The hard part of this site is that it is greasy and charged at once. The target, the YdhG-like domain-containing protein from Bacteria, offers strands rich in tyrosine, with methionine and isoleucine nearby. Around them sit lysines and arginines, a few acids, and loops with exposed backbone. A binder has to cover the aromatic patch without burying a charge that has no partner. All the structures and binding effects below come out of a prediction model; none has been measured at the bench.

Target: MPKSAAKPGAPQKQPAKKPVNKKSGNKTQATSASVRAFIDAVADPAQRADAETILALMKAATGEEPAMWGPSIIGFGRYHYKYDSGREGEMCRIGFSPRKGQTVLYMIPGYEDVPDLMARLGKVKTGKSCLYIKKLADIDMAALRELIAQSLRVMDEKYPR

The starting binder is a 64-residue minibinder: QNPEELFSGLFDPETIEKFIEFVRHRVQMIEIQRDMGIDVTEPIEDIIKDLLAFFIRRLYRRRQ

Here is the predicted structure of the unmutated complex.
């Protein structure tokens, strides 16, 4: 049975491919790189299965097709921002990145306004927009779905589409 | 021009809210860039330029 699903790349083996001009623009942009190829190249089968689950959750929540943002972020939707300096850019509305040893979710509104959801979520670490998850088996999936929906409601309010 | 009137516009609730949202968004973008392994030194310089532009624009708007 010939499978036409070739492994088009090894994104985890080449983490530093970013010849970005820092003075003139965004460091993170949507690319034409294959999301499928990126997920298929995730070496750990359990993490690859977690990535498939998150992909389906974010696709269902956004109604958007995923795209690669920068070298390693699988992102859904986009919004535009502009600062008073005249600097502007785009970013996905929500996204995630399978990384070695953990999967990172990116929710632009952050987590400070949803402490009850965060308390239910399970074994995680947080930054401002980053949510670090070692494995989805440690996570209350109903709480994660609520968090995704809440994040997208805030994004829709701040950056109407 | 009264210096106290110039500074009072910087502390009105709408301006404070916009400043907080601006800072939050810049920090979140830097965090995401750092998480991807991008050099953050130059984004910090851009943050400083964005901060200066924010305050200069608000000060000039008060003079109108």
């Amino acid at each position: 049975m010939p499978k036409s699903a070739a492994k088009p790349g090894a994104p985890q083996k080449q983490p530093a491919k970013k010849p970005v001009n820092k003075k003139s623009g965004n460091k993170t942009q949507a690319t034409s790189a294959s999301v499928r190829a990126f997920i298929d190249a995730v070496a750990d089968p359990a993490q690859r299965a977690d990535a498939e689950t998150i992909l389906a959750l974010m696709k269902a929540a956004t109604g958007e097709e995923p795209a690669m943002w920068g070298p390693s972020i699988i992102g859904f939707g986009r919004y535009h921002y502009k600062y008073d300096s005249g600097r502007e850019g785009e970013m996905c509305r929500i996204g995630f990145s399978p990384r070695k040893g953990q999967t990172v979710l990116y929710m632009i509104p952050g987590y400070e306004d949803v402490p009850d959801l965060m308390a239910r979520l399970g074994k995680v670490k947080t930054g401002k927009s980053c949510l670090y998850i070692k494995k989805l088996a440690d996570i209350d999936m109903a709480a994660l779905r609520e968090l995704i929906a809440q994040s997208l409601r805030v994004m829709d309010e701040k950056y109407p589409r | 021009q009264n210096p106290e009137e110039l500074f009072s516009g910087l502390f009105d609730p709408e301006t404070i809210e916009k400043f907080i949202e601006f800072v939050r968004h810049r920090v979140q973008m830097i965090e995401i860039q750092r998480d991807m392994g991008i050099d953050v030194t130059e984004p910090i310089e851009d943050i400083i330029k964005d901060l200066l532009a924010f305050f200069i624009r608000r000060l000039y708007r008060r003079r109108q």

Two of its helices do the work. Helix 2 runs from the target's Lys158 past Tyr79, Tyr81 and Tyr83 towards Lys27 and Thr28, while helix 3 sits over Asp84, Ser85 and Arg87. Each round below changes the working design, meaning the best one so far.

Round 1 is Met29Lys, in the middle of helix 2. The affinity of this variant, set against the working design, is predicted to come out behind. Met29 sits loosely near the target's Tyr79, Tyr81, Tyr83, Met91 and Ile108, and the model gives Lys29 no reliable position. A likely reason is that a charged amine is poorly suited to such a greasy neighbourhood. Met29 stays.

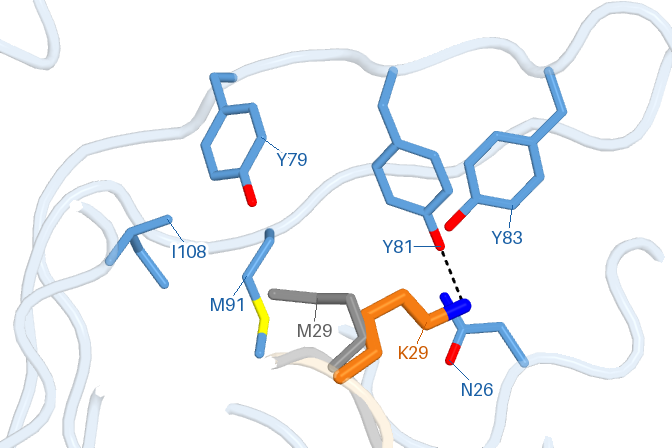
Met29Lys in close-up, with the old side chain in gray, the new one in orange and target residues including Tyr81, Met91 and Ile108 in blue. Throughout, dashed lines are the polar contacts of just the one model drawn; the text goes by what most predictions agree on, which may be fewer bonds.

Round 2 combines Arg24Leu, Glu31Lys and Gln33Tyr, all on helix 2. Together they are predicted to make binding much weaker. Before the change, Glu31 packs against the target's Gly127, Lys128 and Cys130, and its side chain hydrogen-bonds to the backbone of Lys128, Ser129 and Cys130. Arg24 lies near Glu112, and Gln33 near Lys27 and Thr28. None of the new side chains is placed with confidence. Putting a lysine beside Lys128 may well hurt, but the three changes can't be separated. The working design is unchanged.

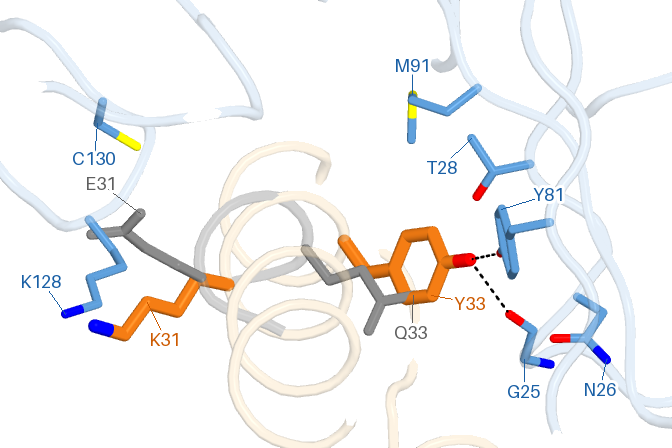
Glu31Lys and Gln33Tyr in close-up, with target residues including Asn26, Thr28, Lys128 and Cys130.

Round 3 is Lys49Glu, on helix 3. Predicted annotation for Lys49Glu: affinity-enhancing. Lys49 does little beyond sitting near the target's Ser85, whereas Glu49 forms salt bridges with Lys23 and Arg87. The simplest inference is that a negative charge suits this basic corner better than a positive one. Elsewhere, Gln33 picks up a hydrogen bond to the backbone of Lys27, and Asp50 now packs on Arg87. Glu49 is carried forward.

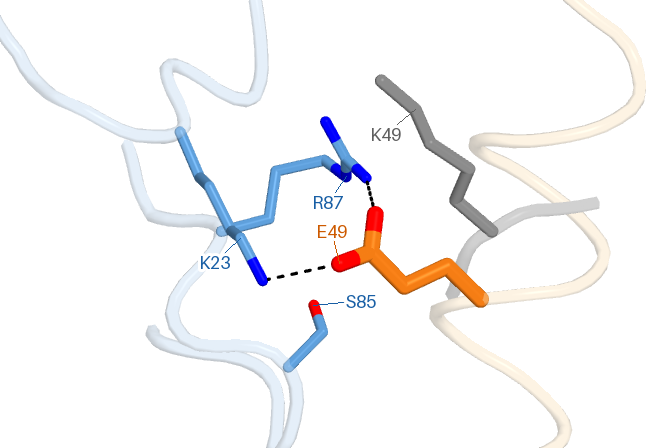
Lys49Glu in close-up, with target residues Lys23, Ser85 and Arg87.

Round 4 is Asp46Leu, one helical turn before Asp50. The affinity of this variant, set against the working design, is predicted to come out behind. Asp46 packs on the target's Arg87 and forms a salt bridge with it. Leu46 packs on Arg87 and Tyr83 but can't pair with the charge, which is probably the main cost. Salt bridges from Arg24 to Glu112 and from Glu49 to Lys23 also vanish from the model. Asp46 stays.

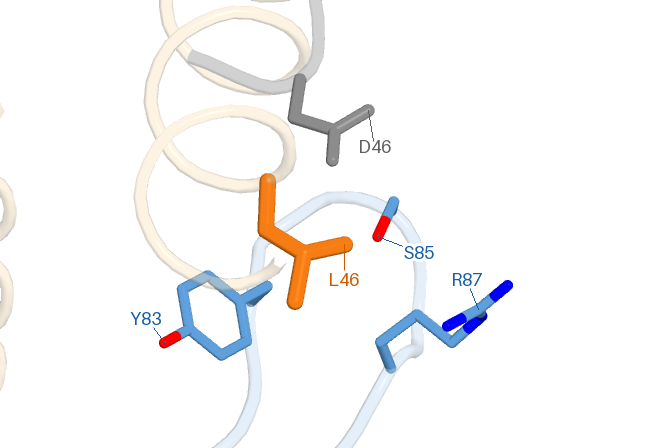
Asp46Leu in close-up, with target residues Tyr83, Ser85 and Arg87.

Round 5 combines Arg24Lys, Ile38Phe and Asp46Pro. The set is predicted to make binding weaker. Phe38, in the loop after helix 2, packs on the target's Lys27 and Pro71 just as Ile38 does. The losses are at the other two sites: Lys24 gives up the salt bridge with Glu112 and sits near the like-charged Lys158, while Pro46 keeps only a backbone hydrogen bond to Arg87. Lost charge pairing is a reasonable suspect, though no single change can be blamed. None is kept.

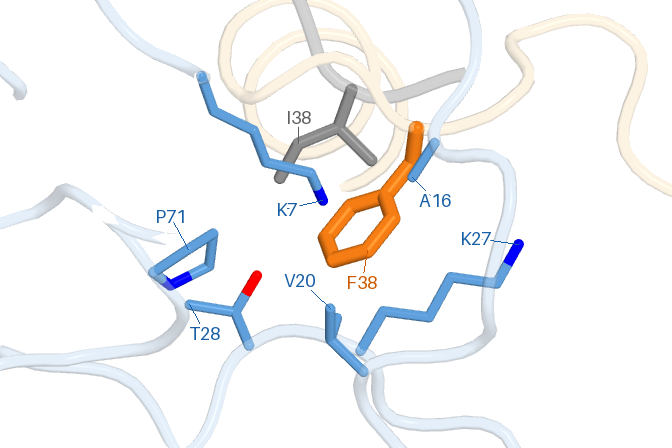
Ile38Phe in close-up, with target residues including Lys27, Thr28 and Pro71.

Round 6 combines His25Val, Met29Trp and Ala53Tyr. Predicted annotation for the set: strongly affinity-reducing. His25 hydrogen-bonds to the target's Tyr79 and Tyr83 and packs on Tyr79 and Tyr81; Met29 packs on Tyr81; Ala53 packs on Asp84 and Ser85. No replacement gets a trustworthy position. Valine can't make histidine's side-chain hydrogen bonds, and the two bulky aromatics may not fit, but the share of each is unknown. All three original residues stay.

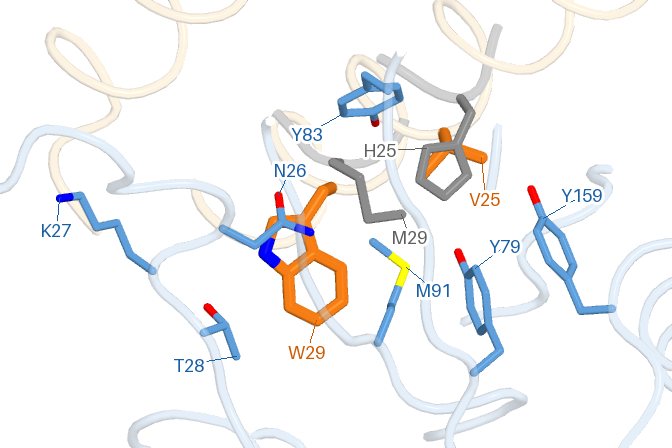
His25Val and Met29Trp in close-up, with target residues including Tyr79, Tyr83, Met91 and Tyr159.

Round 7 is Asp50Tyr, on helix 3. The affinity of this variant, set against the working design, is predicted to come out far behind. Asp50 hydrogen-bonds to the target's Ser85 and both packs on and salt-bridges Arg87. Tyr50 only skims Asp84 and Ser85. Losing the negative charge opposite Arg87 is the likeliest explanation. The damage spreads to helix 2, where Met29 no longer packs on Tyr81 and Gln28 loses its hydrogen bond to Ser129. Asp50 stays.

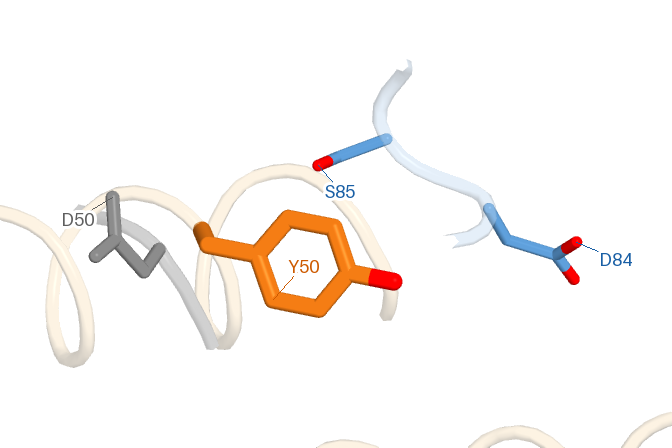
Asp50Tyr in close-up, with the old binder laid onto the new pose and target residues Asp84 and Ser85.

Round 8 is Ala53Gly, also on helix 3. It is predicted to make binding weaker. Ala53 packs on the target's Asp84 and Ser85, while Gly53, with no side chain, has no steady contact. Nearby, Phe54 and Arg57 gain some packing on Asp84 and Ser85, but Arg57 loses its salt bridge with Asp84, and Arg24 loses the one with Glu112. Glycine also tends to loosen helices, which may contribute. Ala53 stays.

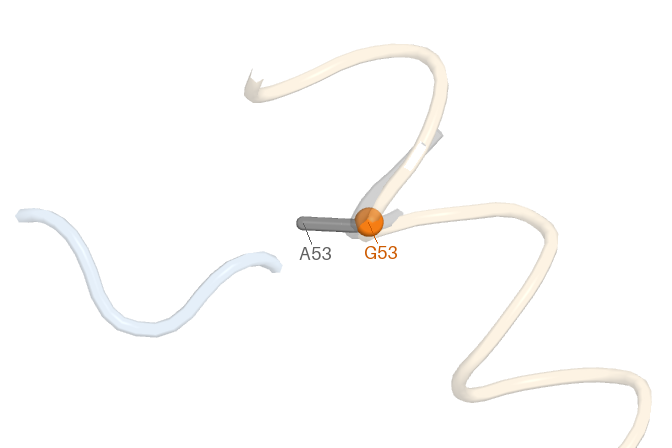
Ala53Gly in close-up, with the old binder laid onto the new pose and no target residue near enough to be drawn.

Round 9 is Gln28Met, on helix 2. Predicted annotation for Gln28Met: affinity-neutral. Gln28 hydrogen-bonds to the backbone of the target's Ile108 and to Ser129, and packs on Ser129. Met28 gives up those hydrogen bonds and packs on both Ile108 and Ser129. The greasy contact seems roughly to pay for the lost polar ones. With no clear gain, Gln28 stays in the working design.

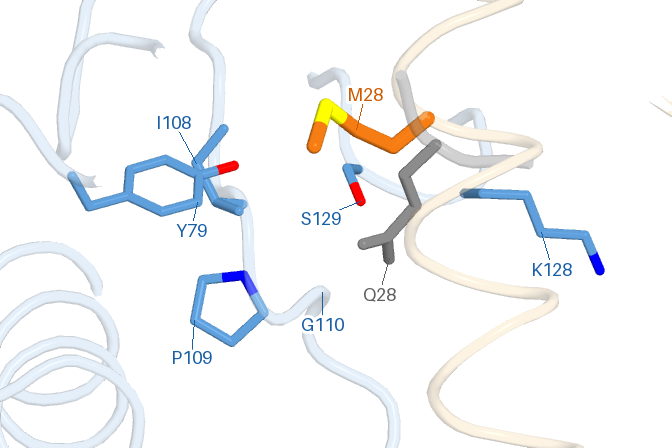
Gln28Met in close-up, with target residues including Ile108, Lys128 and Ser129.

Round 10 is Gln33Asp, near the end of helix 2. The affinity of this variant, set against the working design, is predicted to come out far ahead. Gln33 packs on the target's Asn26 and hydrogen-bonds to the backbone of Lys27. Asp33 packs on both residues and hydrogen-bonds to the backbone of Lys27 and Thr28 and to the Thr28 side chain. A negative charge next to Lys27 plausibly helps too. Met29, Ile32 and Met36 each gain packing, which outweighs some lost hydrogen bonds from Gln28 and Glu31. Asp33 is carried forward.

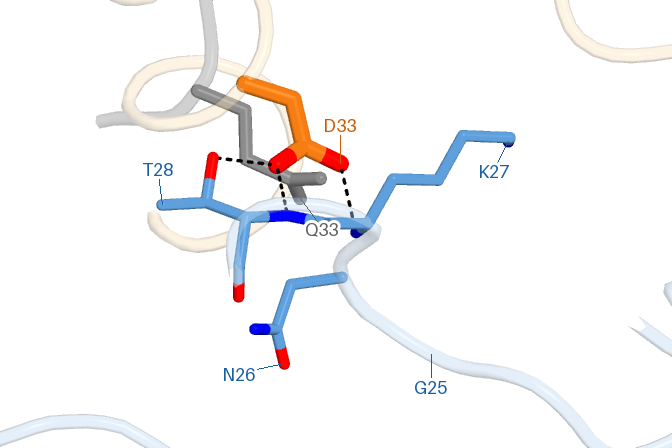
Gln33Asp in close-up, with target residues Gly25, Asn26, Lys27 and Thr28.

Round 11 is Asp46Glu, which keeps the charge and lengthens the side chain. It is predicted to make binding weaker. Glu46 still packs on the target's Arg87 and still forms the salt bridge, so the local contacts don't explain the drop. Elsewhere Ala53 loses its packing on Asp84, while Glu31 gains contacts at Gly127 and Lys128. Asp46 stays.

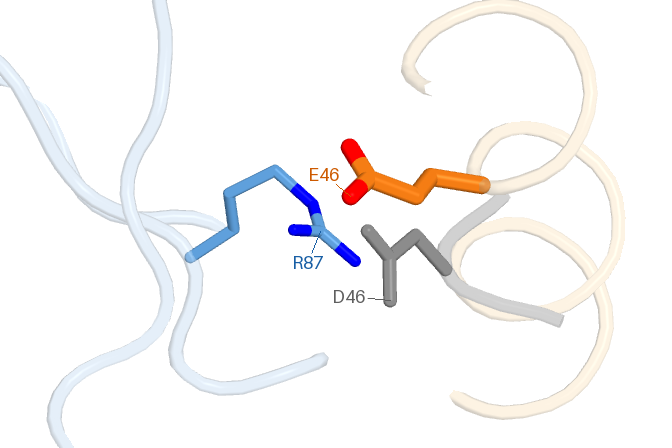
Asp46Glu in close-up, with target residue Arg87.

Round 12 combines Val27Glu, Gln28Met and Ile38Tyr. Predicted annotation for the set: affinity-enhancing. Val27 has no steady contact, and Glu27 comes only loosely near the target's Lys128. Met28 trades a hydrogen bond to the backbone of Ile108 for packing on Tyr106, Ile108 and Ser129. Tyr38 packs on Lys27 and Thr28, where Ile38 reaches only Lys27. Added packing is the likely theme, but the contribution of each change isn't isolated. All three are carried forward.

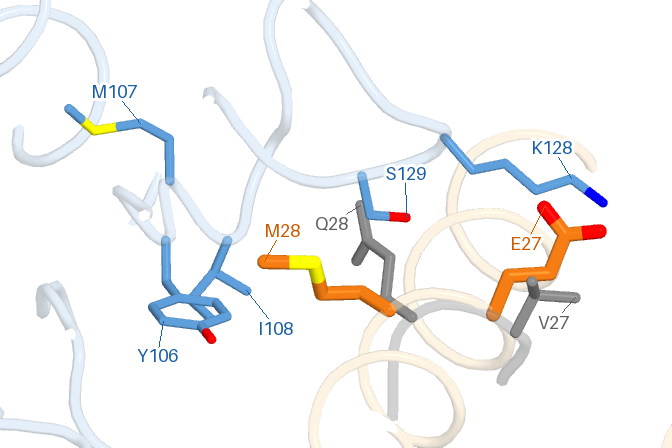
Gln28Met and Val27Glu in close-up, with target residues including Tyr106, Ile108, Lys128 and Ser129.

Round 13 is Met36Gln, at the end of helix 2. The affinity of this variant, set against the working design, is predicted to come out about even. Met36 packs on the target's Thr28, Pro71, Ser72 and Ile73. Gln36 keeps Pro71 and Ile73 and adds hydrogen bonds to Ser72, both backbone and side chain. This edge appears to accept either greasy or polar contact. Met36 stays.

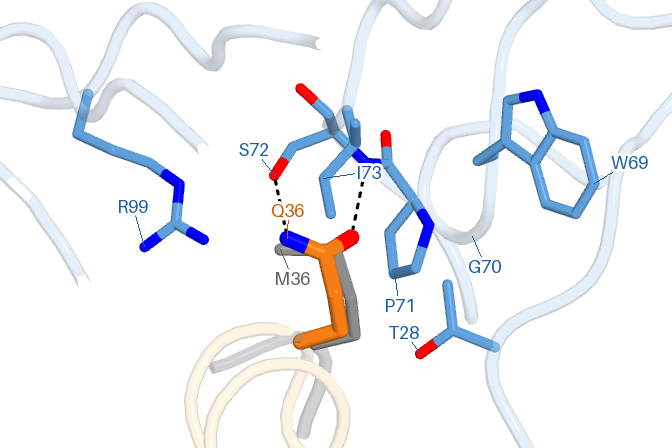
Met36Gln in close-up, with target residues including Thr28, Pro71, Ser72 and Ile73.

Round 14 is Phe54Met, on helix 3. It is predicted to make binding weaker. Both side chains only brush the target's Asp84, so direct contact doesn't account for the result. The model does lose the salt bridge from Arg58 to Asp84 and the backbone hydrogen bond from Asp39 to Lys27. Phe54 stays.

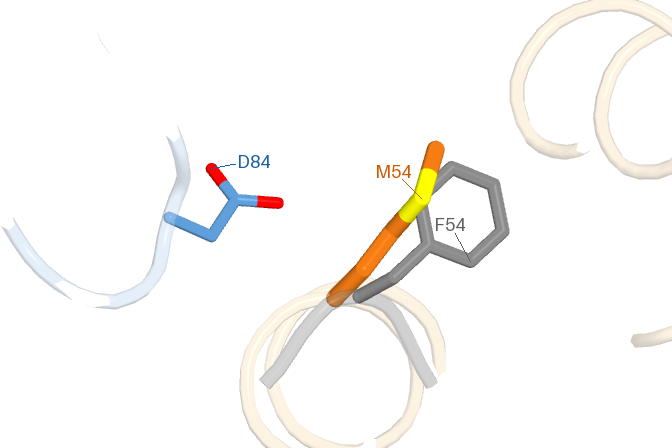
Phe54Met in close-up, with target residue Asp84.

Round 15 combines Arg26Gln, Asp35Gln and Asp50Glu. Predicted annotation for the set: affinity-reducing. Gln26 still packs on the target's Tyr83 but loses a backbone hydrogen bond to it. Gln35 keeps its hydrogen bonds to Arg99 and Tyr106 and adds one to Tyr132. Glu50 keeps the hydrogen bond to Ser85 but loses the Arg87 salt bridge, a plausible cost that the grouping leaves unproven. None is kept.

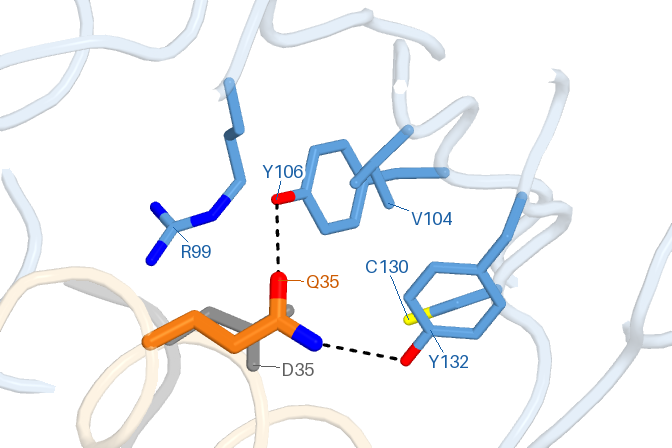
Asp35Gln in close-up, with target residues including Arg99, Tyr106 and Tyr132.

Round 16 is Glu21Gln, at the start of helix 2. The affinity of this variant, set against the working design, is predicted to come out about even. Glu21 forms a salt bridge with the target's Lys158, and the uncharged Gln21 merely sits close to it. That pair seems to add little, perhaps because water competes well for charges at an edge. Glu21 stays.

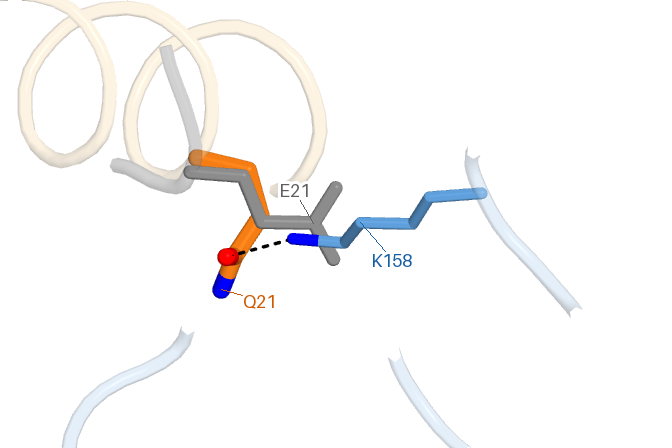
Glu21Gln in close-up, with target residue Lys158.

Round 17 combines Glu31Phe, Asp33Leu and Asp39Glu. Together they are predicted to make binding much weaker. Asp33 is the residue bonded to the target's Lys27 and Thr28, Glu31 packs on Cys130, and Asp39 makes a backbone hydrogen bond to Lys27. No new side chain is placed reliably. Leucine can't replace aspartate's hydrogen bonds, which probably matters, though the blame can't be divided. All three original residues stay.

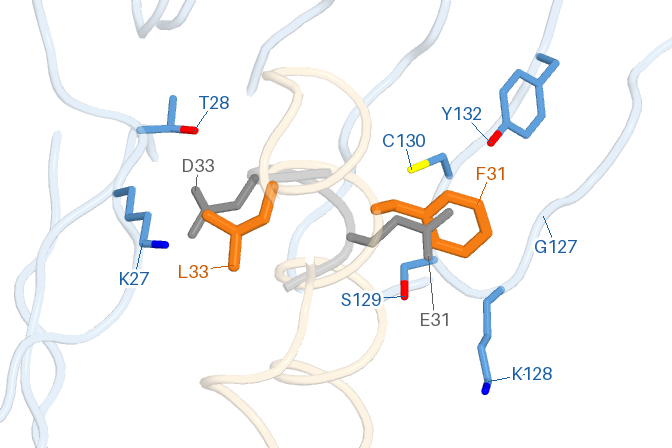
Glu31Phe and Asp33Leu in close-up, with the variant laid onto the earlier design's pose and target residues including Lys27, Thr28, Lys128 and Cys130.

Round 18 is Asp46Glu again, now on the design that carries Glu27, Met28 and Tyr38. Predicted annotation for Asp46Glu: affinity-neutral. Packing and the salt bridge with the target's Arg87 are both preserved, consistent with either acid serving here. Why it trailed in the earlier background isn't clear from the contacts. Asp46 stays.

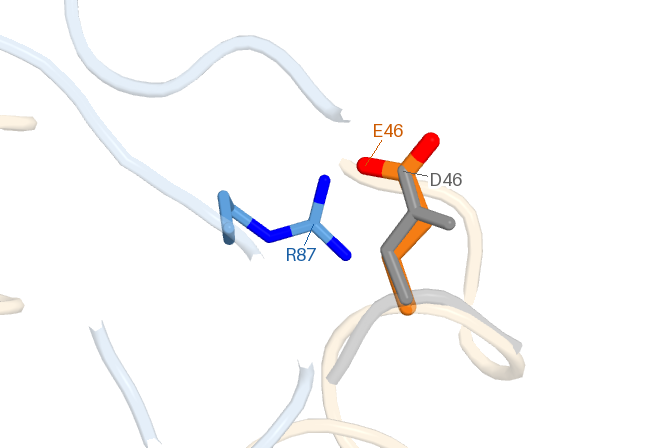
Asp46Glu in close-up on the later design, with target residue Arg87.

Round 19 is Tyr60Glu, late in helix 3. The affinity of this variant, set against the working design, is predicted to come out about even. Neither side chain has a steady contact with the target, so a neutral result is unsurprising. Tyr60 stays.

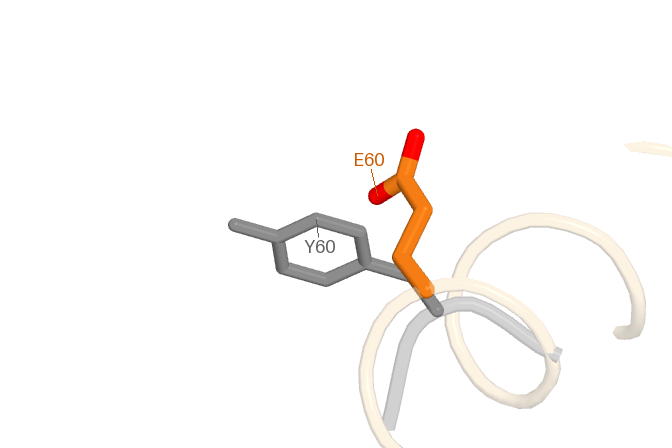
Tyr60Glu in close-up, with no target residue near enough to be drawn.

The best design overall is therefore the one from round 12, carrying Lys49Glu, Gln33Asp, Val27Glu, Gln28Met and Ile38Tyr. It is predicted to bind far better than the start: QNPEELFSGLFDPETIEKFIEFVRHREMMIEIDRDMGYDVTEPIEDIIEDLLAFFIRRLYRRRQ

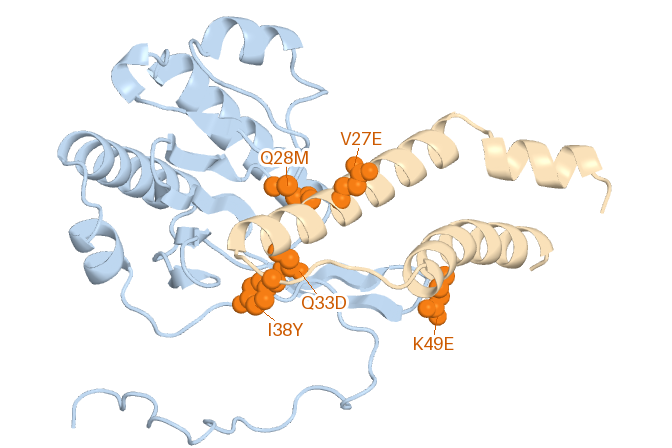
The whole final complex, with the target in pale blue, the binder in pale orange and the side chains that differ from the start as orange spheres.

So what does this target want, as far as the predictions go? On helix 3, they favor acids facing Arg87. Glu49 also reaches Lys23, and Asp50 adds Ser85; tyrosine at 50 does badly, and glutamate there appears only in a losing set. At 46, keep an acid: aspartate does as well as glutamate or better, and leucine loses. Position 53 favors alanine over glycine, and tyrosine there fails only as part of a group. Phe54 is worth keeping, though its contacts don't say why.

On helix 2, the clearest preference is aspartate at 33, for Lys27 and Thr28. Position 29 wants an uncharged, greasy side chain such as methionine, facing Tyr81 and Met91. Methionine at 28 is neutral alone and part of a winning trio, as is Tyr38. Glu31 and His25 look worth keeping, but their replacements were tried only in groups. Positions 21, 36 and 60 tolerate the swaps tried, so they are sensible places to adjust other properties. Above all, avoid placing lysine against the tyrosine patch, or removing the acids that answer Arg87.